The target is an esterase from Leeia, possibly one domain of the full protein: MLIYLHGFQSSPRSWKAVQLGQYLAGQARSDYRVPALPSRPMAAADALTQLIEAQQTPLCLIGSSLGGFYSLWLAERYGLPAILINPGIHAARDLGRFQGHNVNPYTGEHYTLNELDLAVWQAMEVPVTRPERYWLMTQEGDEVLNYREGVSKLAGARQTVEAGGDHSFVGFERFFPEILTFAEQYACLPRRG
The starting binder, a minibinder of 63 residues: MKTEAEQDREDLRLLVRFIIDFAKEFGGSNDPEAFAIFMRLYRLYMELEERVEASEAAERAAQ

Predicted structure:
């Protein structure tokens, strides 16, 4: 099972999630899931832990931006492999400016972020202890996040670092065959504790 | 003598402060027990927040 985690103020309709799903369907793979993530981080954490703990098949995580941040947190928690695409590393710092009332532009959801929500993101910022389980995919031209933070955090992991590009990860579809191979090779049952 | 609503508001304030202080002290650890405790505190916060919101809505409706 490959689980795609979308970014902040996004949805399962993210073009990366949809295009990867189309590729996998063309490979006769139906073991692909893109959960809708609650905007508040504790609700997202609750939904994601329930989803992972309910799985009875080998898993691999893949996530973009904030979804990459969540993927790394879940991967360290449950002993899972993860593919991290232009990942956020310091979500509490990066999202602090969104304290107050917000509207998700994809879903129209109204939500409020406060100091507690930032504390939740801070608590989810974990060290990398098993870098051999991860594949970082990042582009140096990312205008939203500093790619060097991902490169440093994931030292010892497999890394694809491309000159140019942007936060959306230009040419993501080039990697679909390798993403499938990685997932098939590394997917494992979630470990509790 | 505090009302239940007044006690719930005070408890919510203290819980929020405790969760923030806990996150500062133990956030970023790979300790799954620390995060499990944090998730339990979050659930308590959600229950207490709901009670406080209901009490505040009832107070507004009575004005």
């Amino acid at each position: 099972m490959l689980i795609y985690l979308h970014g902040f103020q996004s949805s399962p309709r993210s073009w990366k999630a949809v295009q990867l799903g189309q590729y996998l369907a063309g490979q006769a793979r139906s073991d692909y899931r893109v959960p809708a993530l609650p905007s508040r981080p504790m609700a997202a954490a609750d939904a994601l832990t329930q989803l992972i703990e309910a799985q009875q098949t080998p898993l691999c995580l893949i996530g973009s931006s904030l979804g990459g941040f969540y993927s790394l947190w879940l991967a360290e928690r449950y002993g899972l492999p993860a593919i991290l695409i232009n990942p956020g590393i310091h979500a509490a710092r990066d999202l602090g400016r969104f304290q107050g009332h917000n509207v998700n532009p994809y879903t129209g959801e109204h939500y409020t972020l406060n100091e507690l929500d930032l504390a939740v993101w801070q608590a989810m910022e974990v060290p990398v202890t098993r870098p051999e389980r991860y594949w970082l995919m990042t582009q140096e031209g990312d205008e939203v996040l500093n790619y060097r933070e991902g490169v440093s955090k994931l030292a010892g992991a497999r890394q694809t670092v491309e000159a140019g590009g942007d936060h959306s990860f230009v040419g993501f579809e080039r990697f679909f065959p390798e993403i499938l191979t990685f997932a098939e090779q590394y997917a494992c049952l979630p470990r509790r504790g | 003598m505090k009302t239940e609503a007044e006690q719930d508001r005070e408890d919510l304030r203290l819980l929020v402060r405790f969760i923030i202080d806990f996150a500062k002290e133990f956030g970023g650890s790979n300790d799954p027990e620390a995060f499990a405790i944090f998730m339990r505190l979050y659930r308590l916060y959600m229950e207490l927040e709901e009670r406080v919101e209901a009490s505040e809505a009832a107070e507004r409706a009575a004005q």
Every structure and every binding outcome below is computed by a structure prediction model, not measured, so whether any of these designs really binds is unknown.

In the starting binder, loop residue S29 only grazes the target's V126, and its neighbor N30 rests against P127. Y42, on helix 2, sits on the target's M42 and hydrogen-bonds to the backbone of A43. Pick the right word for the S29P/N30S/Y42W variant's predicted binding: stronger or weaker?

Stronger, by the model's estimate, and all three mutations carry forward. P29 now lies against W73, A123 and M124, while S30 makes only light contact. W42 reaches R40, M42 and L116, giving up the hydrogen bond. A larger aromatic surface may help, but the three changes are not separated.

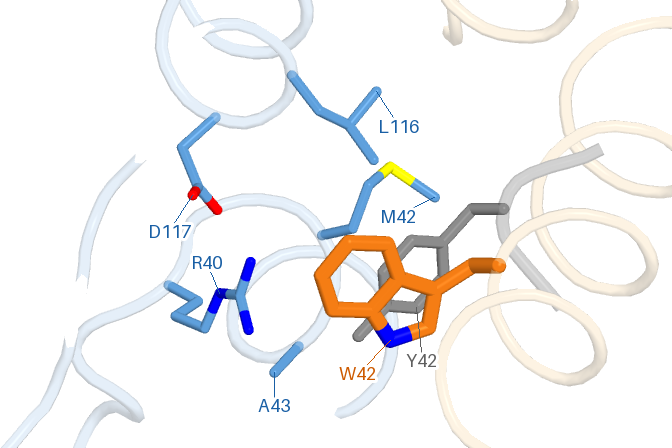
Y42W, with the old side chain in gray, the new one in orange and the target's R40, M42, A43, L116 and D117 in blue. Here and below, any dashes link polar atoms that lie close in one sampled model; the text counts only contacts that most of the models share.

Next, the new P29 is replaced, along with R43 on helix 2, which forms a salt bridge with the target's D46. If P29V/R43S were made, would predicted binding to the target suffer?

Yes, it is predicted to suffer badly, and the working design stays as it was. The model settles on no reliable placement for the variant, so there are no new contacts to read. Serine cannot keep R43's charge pairing, but the loss could equally come from P29V.

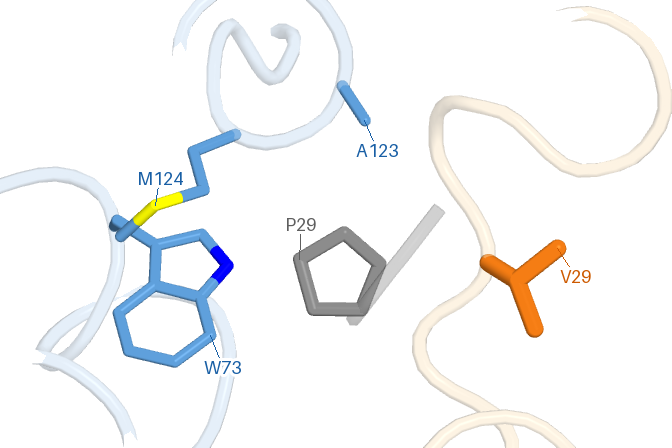
P29V laid onto the earlier design's pose, with the target's W73, A123 and M124.

F35, on helix 2, lies against the target's A45, T49, W73 and R77. True or false: compared with the working design, F35Y changes predicted binding very little.

True; the two are predicted to be about equal, and F35 is kept. Y35 touches M42 and R77 and hydrogen-bonds to T49. Tyrosine keeps the aromatic ring and adds a polar group, so the gains and losses may roughly cancel.

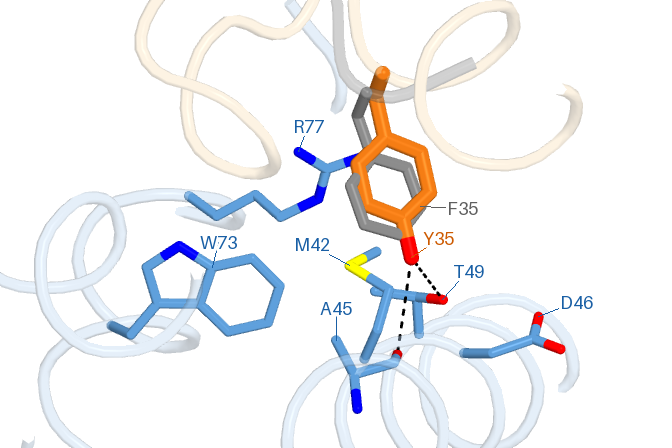
F35Y beside the target's M42, A45, D46, T49, W73 and R77.

I20, on helix 1, nestles against the target's E115, L116 and A119, and F38, on helix 2, covers M42. I'm deciding whether to order the I20V/F38D variant of this binder. Is it predicted to bind better or worse than the working design?

Much worse; neither mutation is kept. Again the model gives no dependable pose. Aspartate puts a charge where a greasy ring met methionine, a likely problem, though I20V also trims a buried-looking contact and may share the blame.

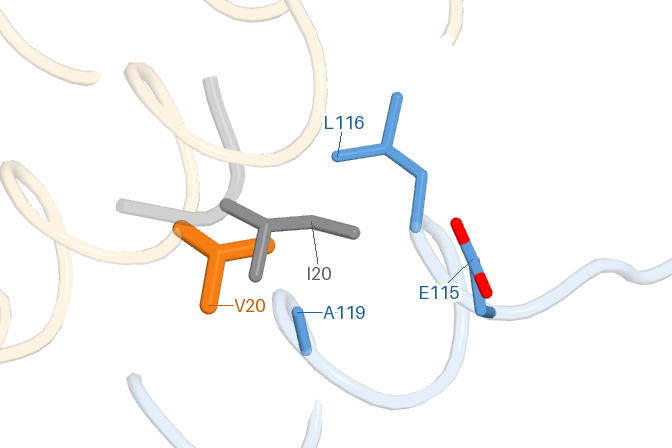
I20V near the target's E115, L116 and A119.

F38 comes up again, this time with F26, a helix 1 residue that has no steady contact with the target. Is F26H/F38M expected to be affinity-enhancing or affinity-reducing?

Expected to be enhancing, so H26 and M38 join the working design. M38 still rests on the target's M42, and H26 still touches nothing steadily. The contacts therefore don't explain the gain, and nothing shows which mutation brings it.

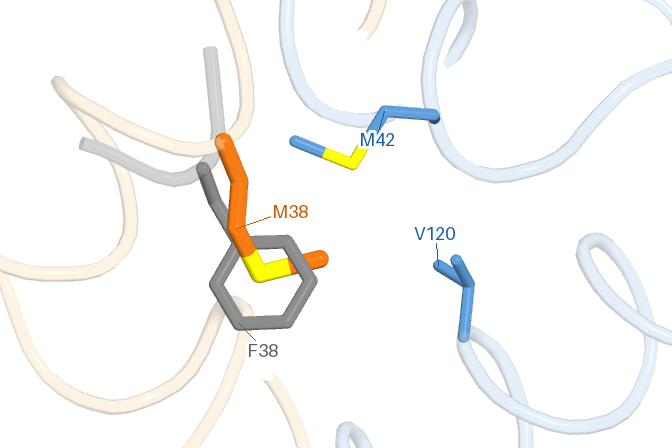
F38M beside the target's M42 and V120.

I19, on helix 1, sits on the target's L116. Pick the right word for the I19L variant's predicted binding: stronger or weaker?

Neither; it is predicted to be about equal, and I19 stays. L19 makes the same contact with L116, as might be expected of two greasy side chains of the same size. Nearby, the binder's V16 loses its contact with E115.

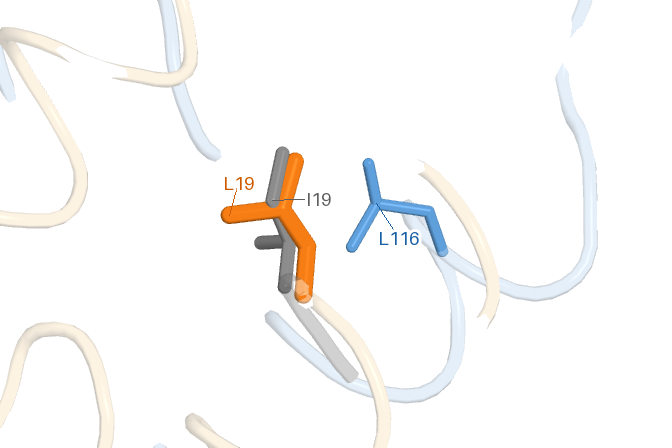
I19L against the target's L116.

Now the same mutation is paired with one at E56, far along helix 2, which has no steady contact with the target. If I19L/E56N were made, would predicted binding suffer?

No, it is predicted to improve, and both mutations carry forward. L19 again covers L116, and N56 still touches nothing steadily. Since I19L alone made little difference, the gain seems to need E56N, alone or in combination, but the contacts offer no reason. The R43–D46 salt bridge is absent here, so the predicted gain doesn't depend on it.

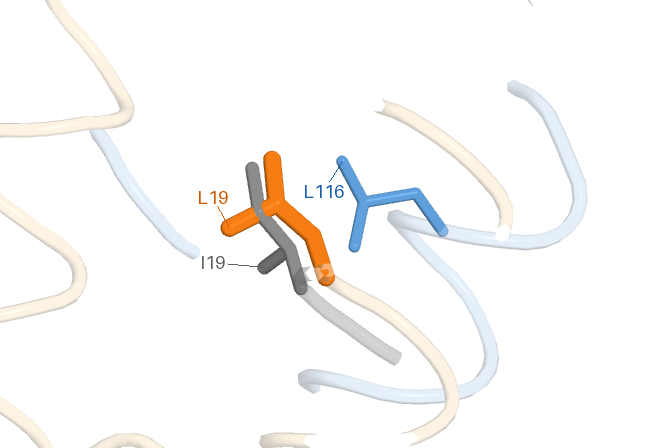
I19L, from the paired variant, against the target's L116.

M38 rests on the target's M42, while its neighbor M39 touches both M42 and D46. True or false: compared with the working design, M38H/M39R changes predicted binding very little.

False; binding is predicted to deteriorate, and both methionines stay. H38 only skims M42 and V120, whereas R39 gains a salt bridge with D46. The more polar histidine may suit this greasy spot poorly, and the new charge pairing does not make up the difference.

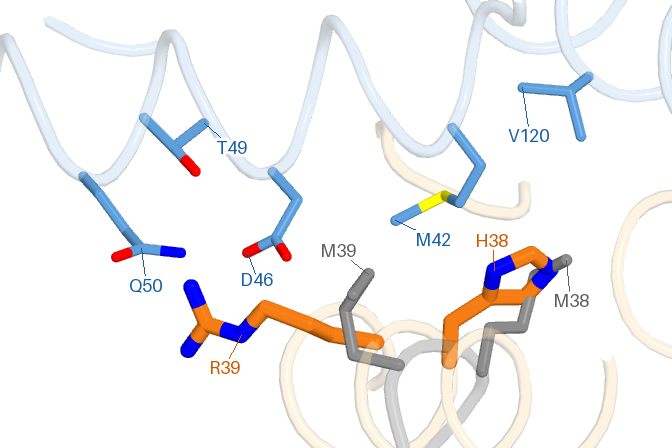
M38H and M39R beside the target's M42, D46, T49, Q50 and V120.

In the current pose, F35 lies on the target's M42, A45 and T49, and M46, further along helix 2, just brushes R40. I'm deciding whether to order the F35L/M46I variant. Is it predicted to bind better or worse than the working design?

Much worse, so neither mutation is kept. L35 has only light contact with M42, T49, W73 and R77, and I46 touches R40 as faintly as before. Leucine's lack of an aromatic ring is the likelier reason, though M46I isn't tested alone.

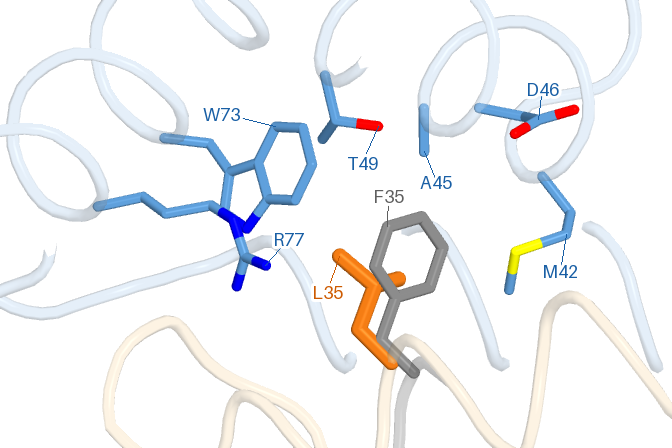
F35L beside the target's M42, A45, D46, T49, W73 and R77.

L19 rests on the target's L116, and W42 spans R40, M42 and L116. Is L19I/W42Y expected to be affinity-enhancing or affinity-reducing?

Expected to be reducing; L19 and W42 remain. I19 keeps its contact with L116, while Y42 holds M42 and L116 but loses R40. Tyrosine's smaller aromatic surface is a plausible cause, especially as isoleucine and leucine scarcely differed at position 19 earlier.

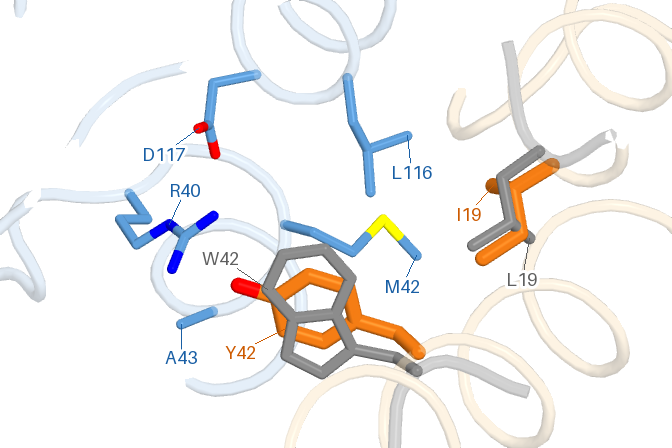
L19I and W42Y beside the target's R40, M42, A43, L116 and D117.

M39 is still touching the target's M42 and D46. Pick the right word for the M39K variant's predicted binding: stronger or weaker?

Stronger, and K39 enters the working design. It touches the same two residues. A positive charge near the acidic D46 may help, although no salt bridge appears in the model.

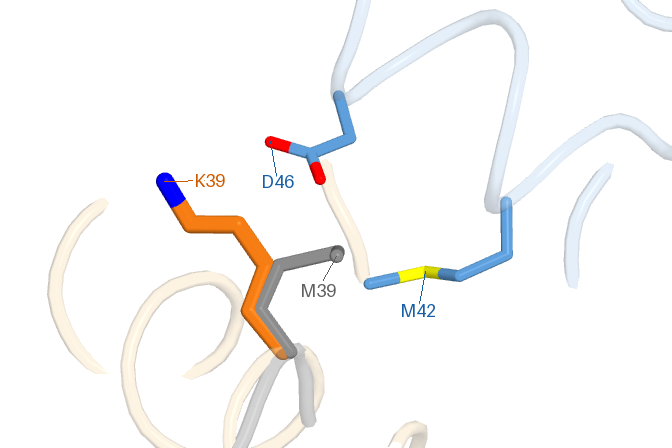
M39K beside the target's M42 and D46.

I20 touches the target's E115, L116 and A119, and E49, on helix 2, forms a salt bridge with R40. If I20L/E49D were made, would predicted binding suffer?

Yes, severely, and the working design is unchanged. No trustworthy pose emerges, so the contacts can't say why. Aspartate is shorter than glutamate and leucine is shaped differently from isoleucine; either change could matter.

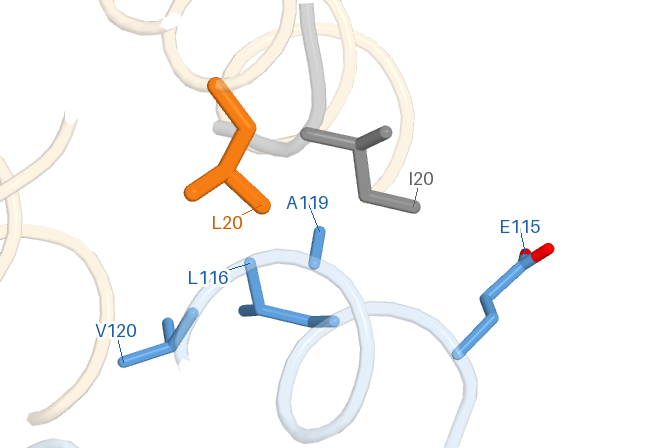
I20L laid onto the earlier design's pose, with the target's E115, L116, A119 and V120.

On helix 1, V16 grazes the target's E115 and L116, and A23 grazes A123. In the loop, S30 hydrogen-bonds to W73 and to the backbone of A123. True or false: compared with the working design, V16F/A23M/S30A changes predicted binding very little.

False; binding is predicted to fall steeply, and none of the three is kept. F16 now rests on E115 and L116, and M23 on A119 and V120, yet these larger contacts bring no net gain. A30 cannot make the serine's side-chain hydrogen bonds, a likely part of the loss.

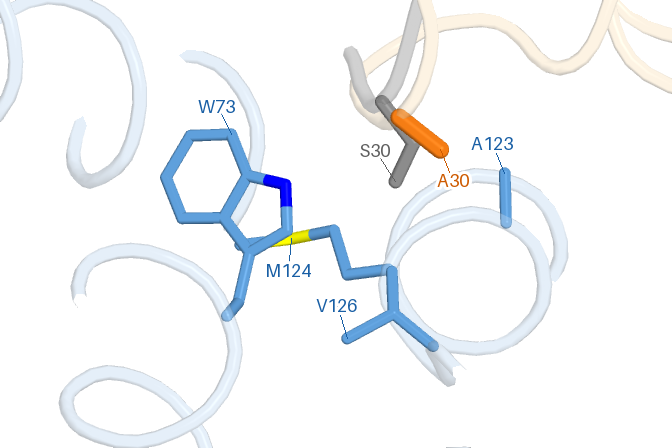
S30A near the target's W73, A123, M124 and V126.

G27, where helix 1 gives way to the loop, barely meets the target's A123, and W42 lies on M42 and L116. I'm deciding whether to order the G27M/W42F variant. Is it predicted to bind better or worse than the working design?

Worse; G27 and W42 stay. M27 gains contacts with M42, A123 and M124, plus a backbone hydrogen bond to W73, while F42 keeps both of tryptophan's contacts. The smaller ring may cost something, but G27M also shifts the nearby P29, so the cause is unresolved.

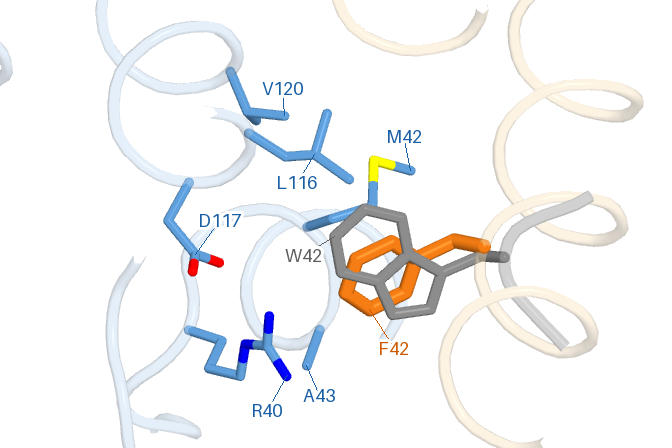
W42F beside the target's R40, M42, A43, L116, D117 and V120.

E49 still holds its salt bridge with the target's R40. Is E49Q expected to be affinity-enhancing or affinity-reducing?

Expected to be neither, so E49 is kept. Q49 is uncharged and only brushes R40 and N114, but the binder's Y45 now rests on R40, which may partly compensate.

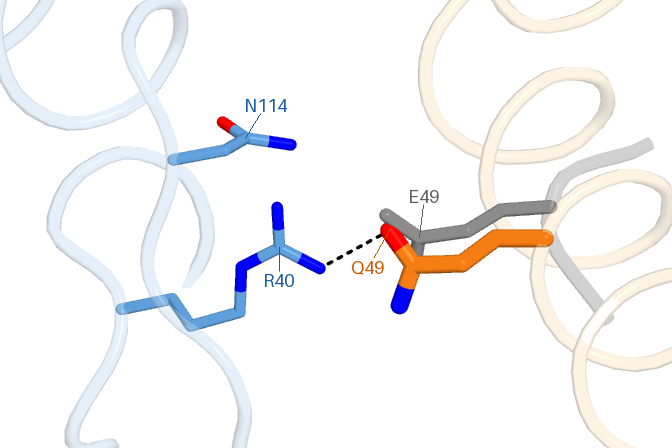
E49Q near the target's R40 and N114.

The best design overall is therefore the one carrying I19L, F26H, S29P, N30S, F38M, M39K, Y42W and E56N, predicted to bind far better than the start: MKTEAEQDREDLRLLVRFLIDFAKEHGGPSDPEAFAIMKRLWRLYMELEERVEASNAAERAAQ

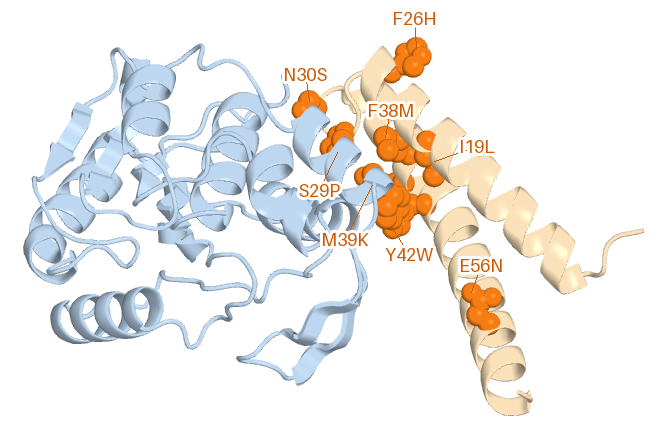
The whole final complex, with the target in pale blue, the binder in pale orange and the side chains that differ from the start as orange spheres.

What does this target want from a binder? The predictions favor a greasy face on helix 1, with leucine or isoleucine at 19 over L116. Isoleucine at 20 is the safest choice, since both variants that change it fare far worse, though each has a partner mutation. In the loop, they favor proline at 29 and a hydrogen-bonding serine at 30, again with neither tested alone.

On helix 2, position 35 wants an aromatic ring, either phenylalanine or tyrosine. Position 38 wants a greasy side chain, with methionine in the best design; aspartate and histidine both appear in weaker variants. Lysine at 39, beside D46, has the clearest support because it was tested alone. Tryptophan looks best at 42, as both smaller aromatics accompany losses. At 49, glutamate's charge seems dispensable, since glutamine does about as well.

Avoid putting polar or charged groups over M42 at position 38, and don't assume that more contacts mean stronger binding: several variants gain them and are still predicted to be worse.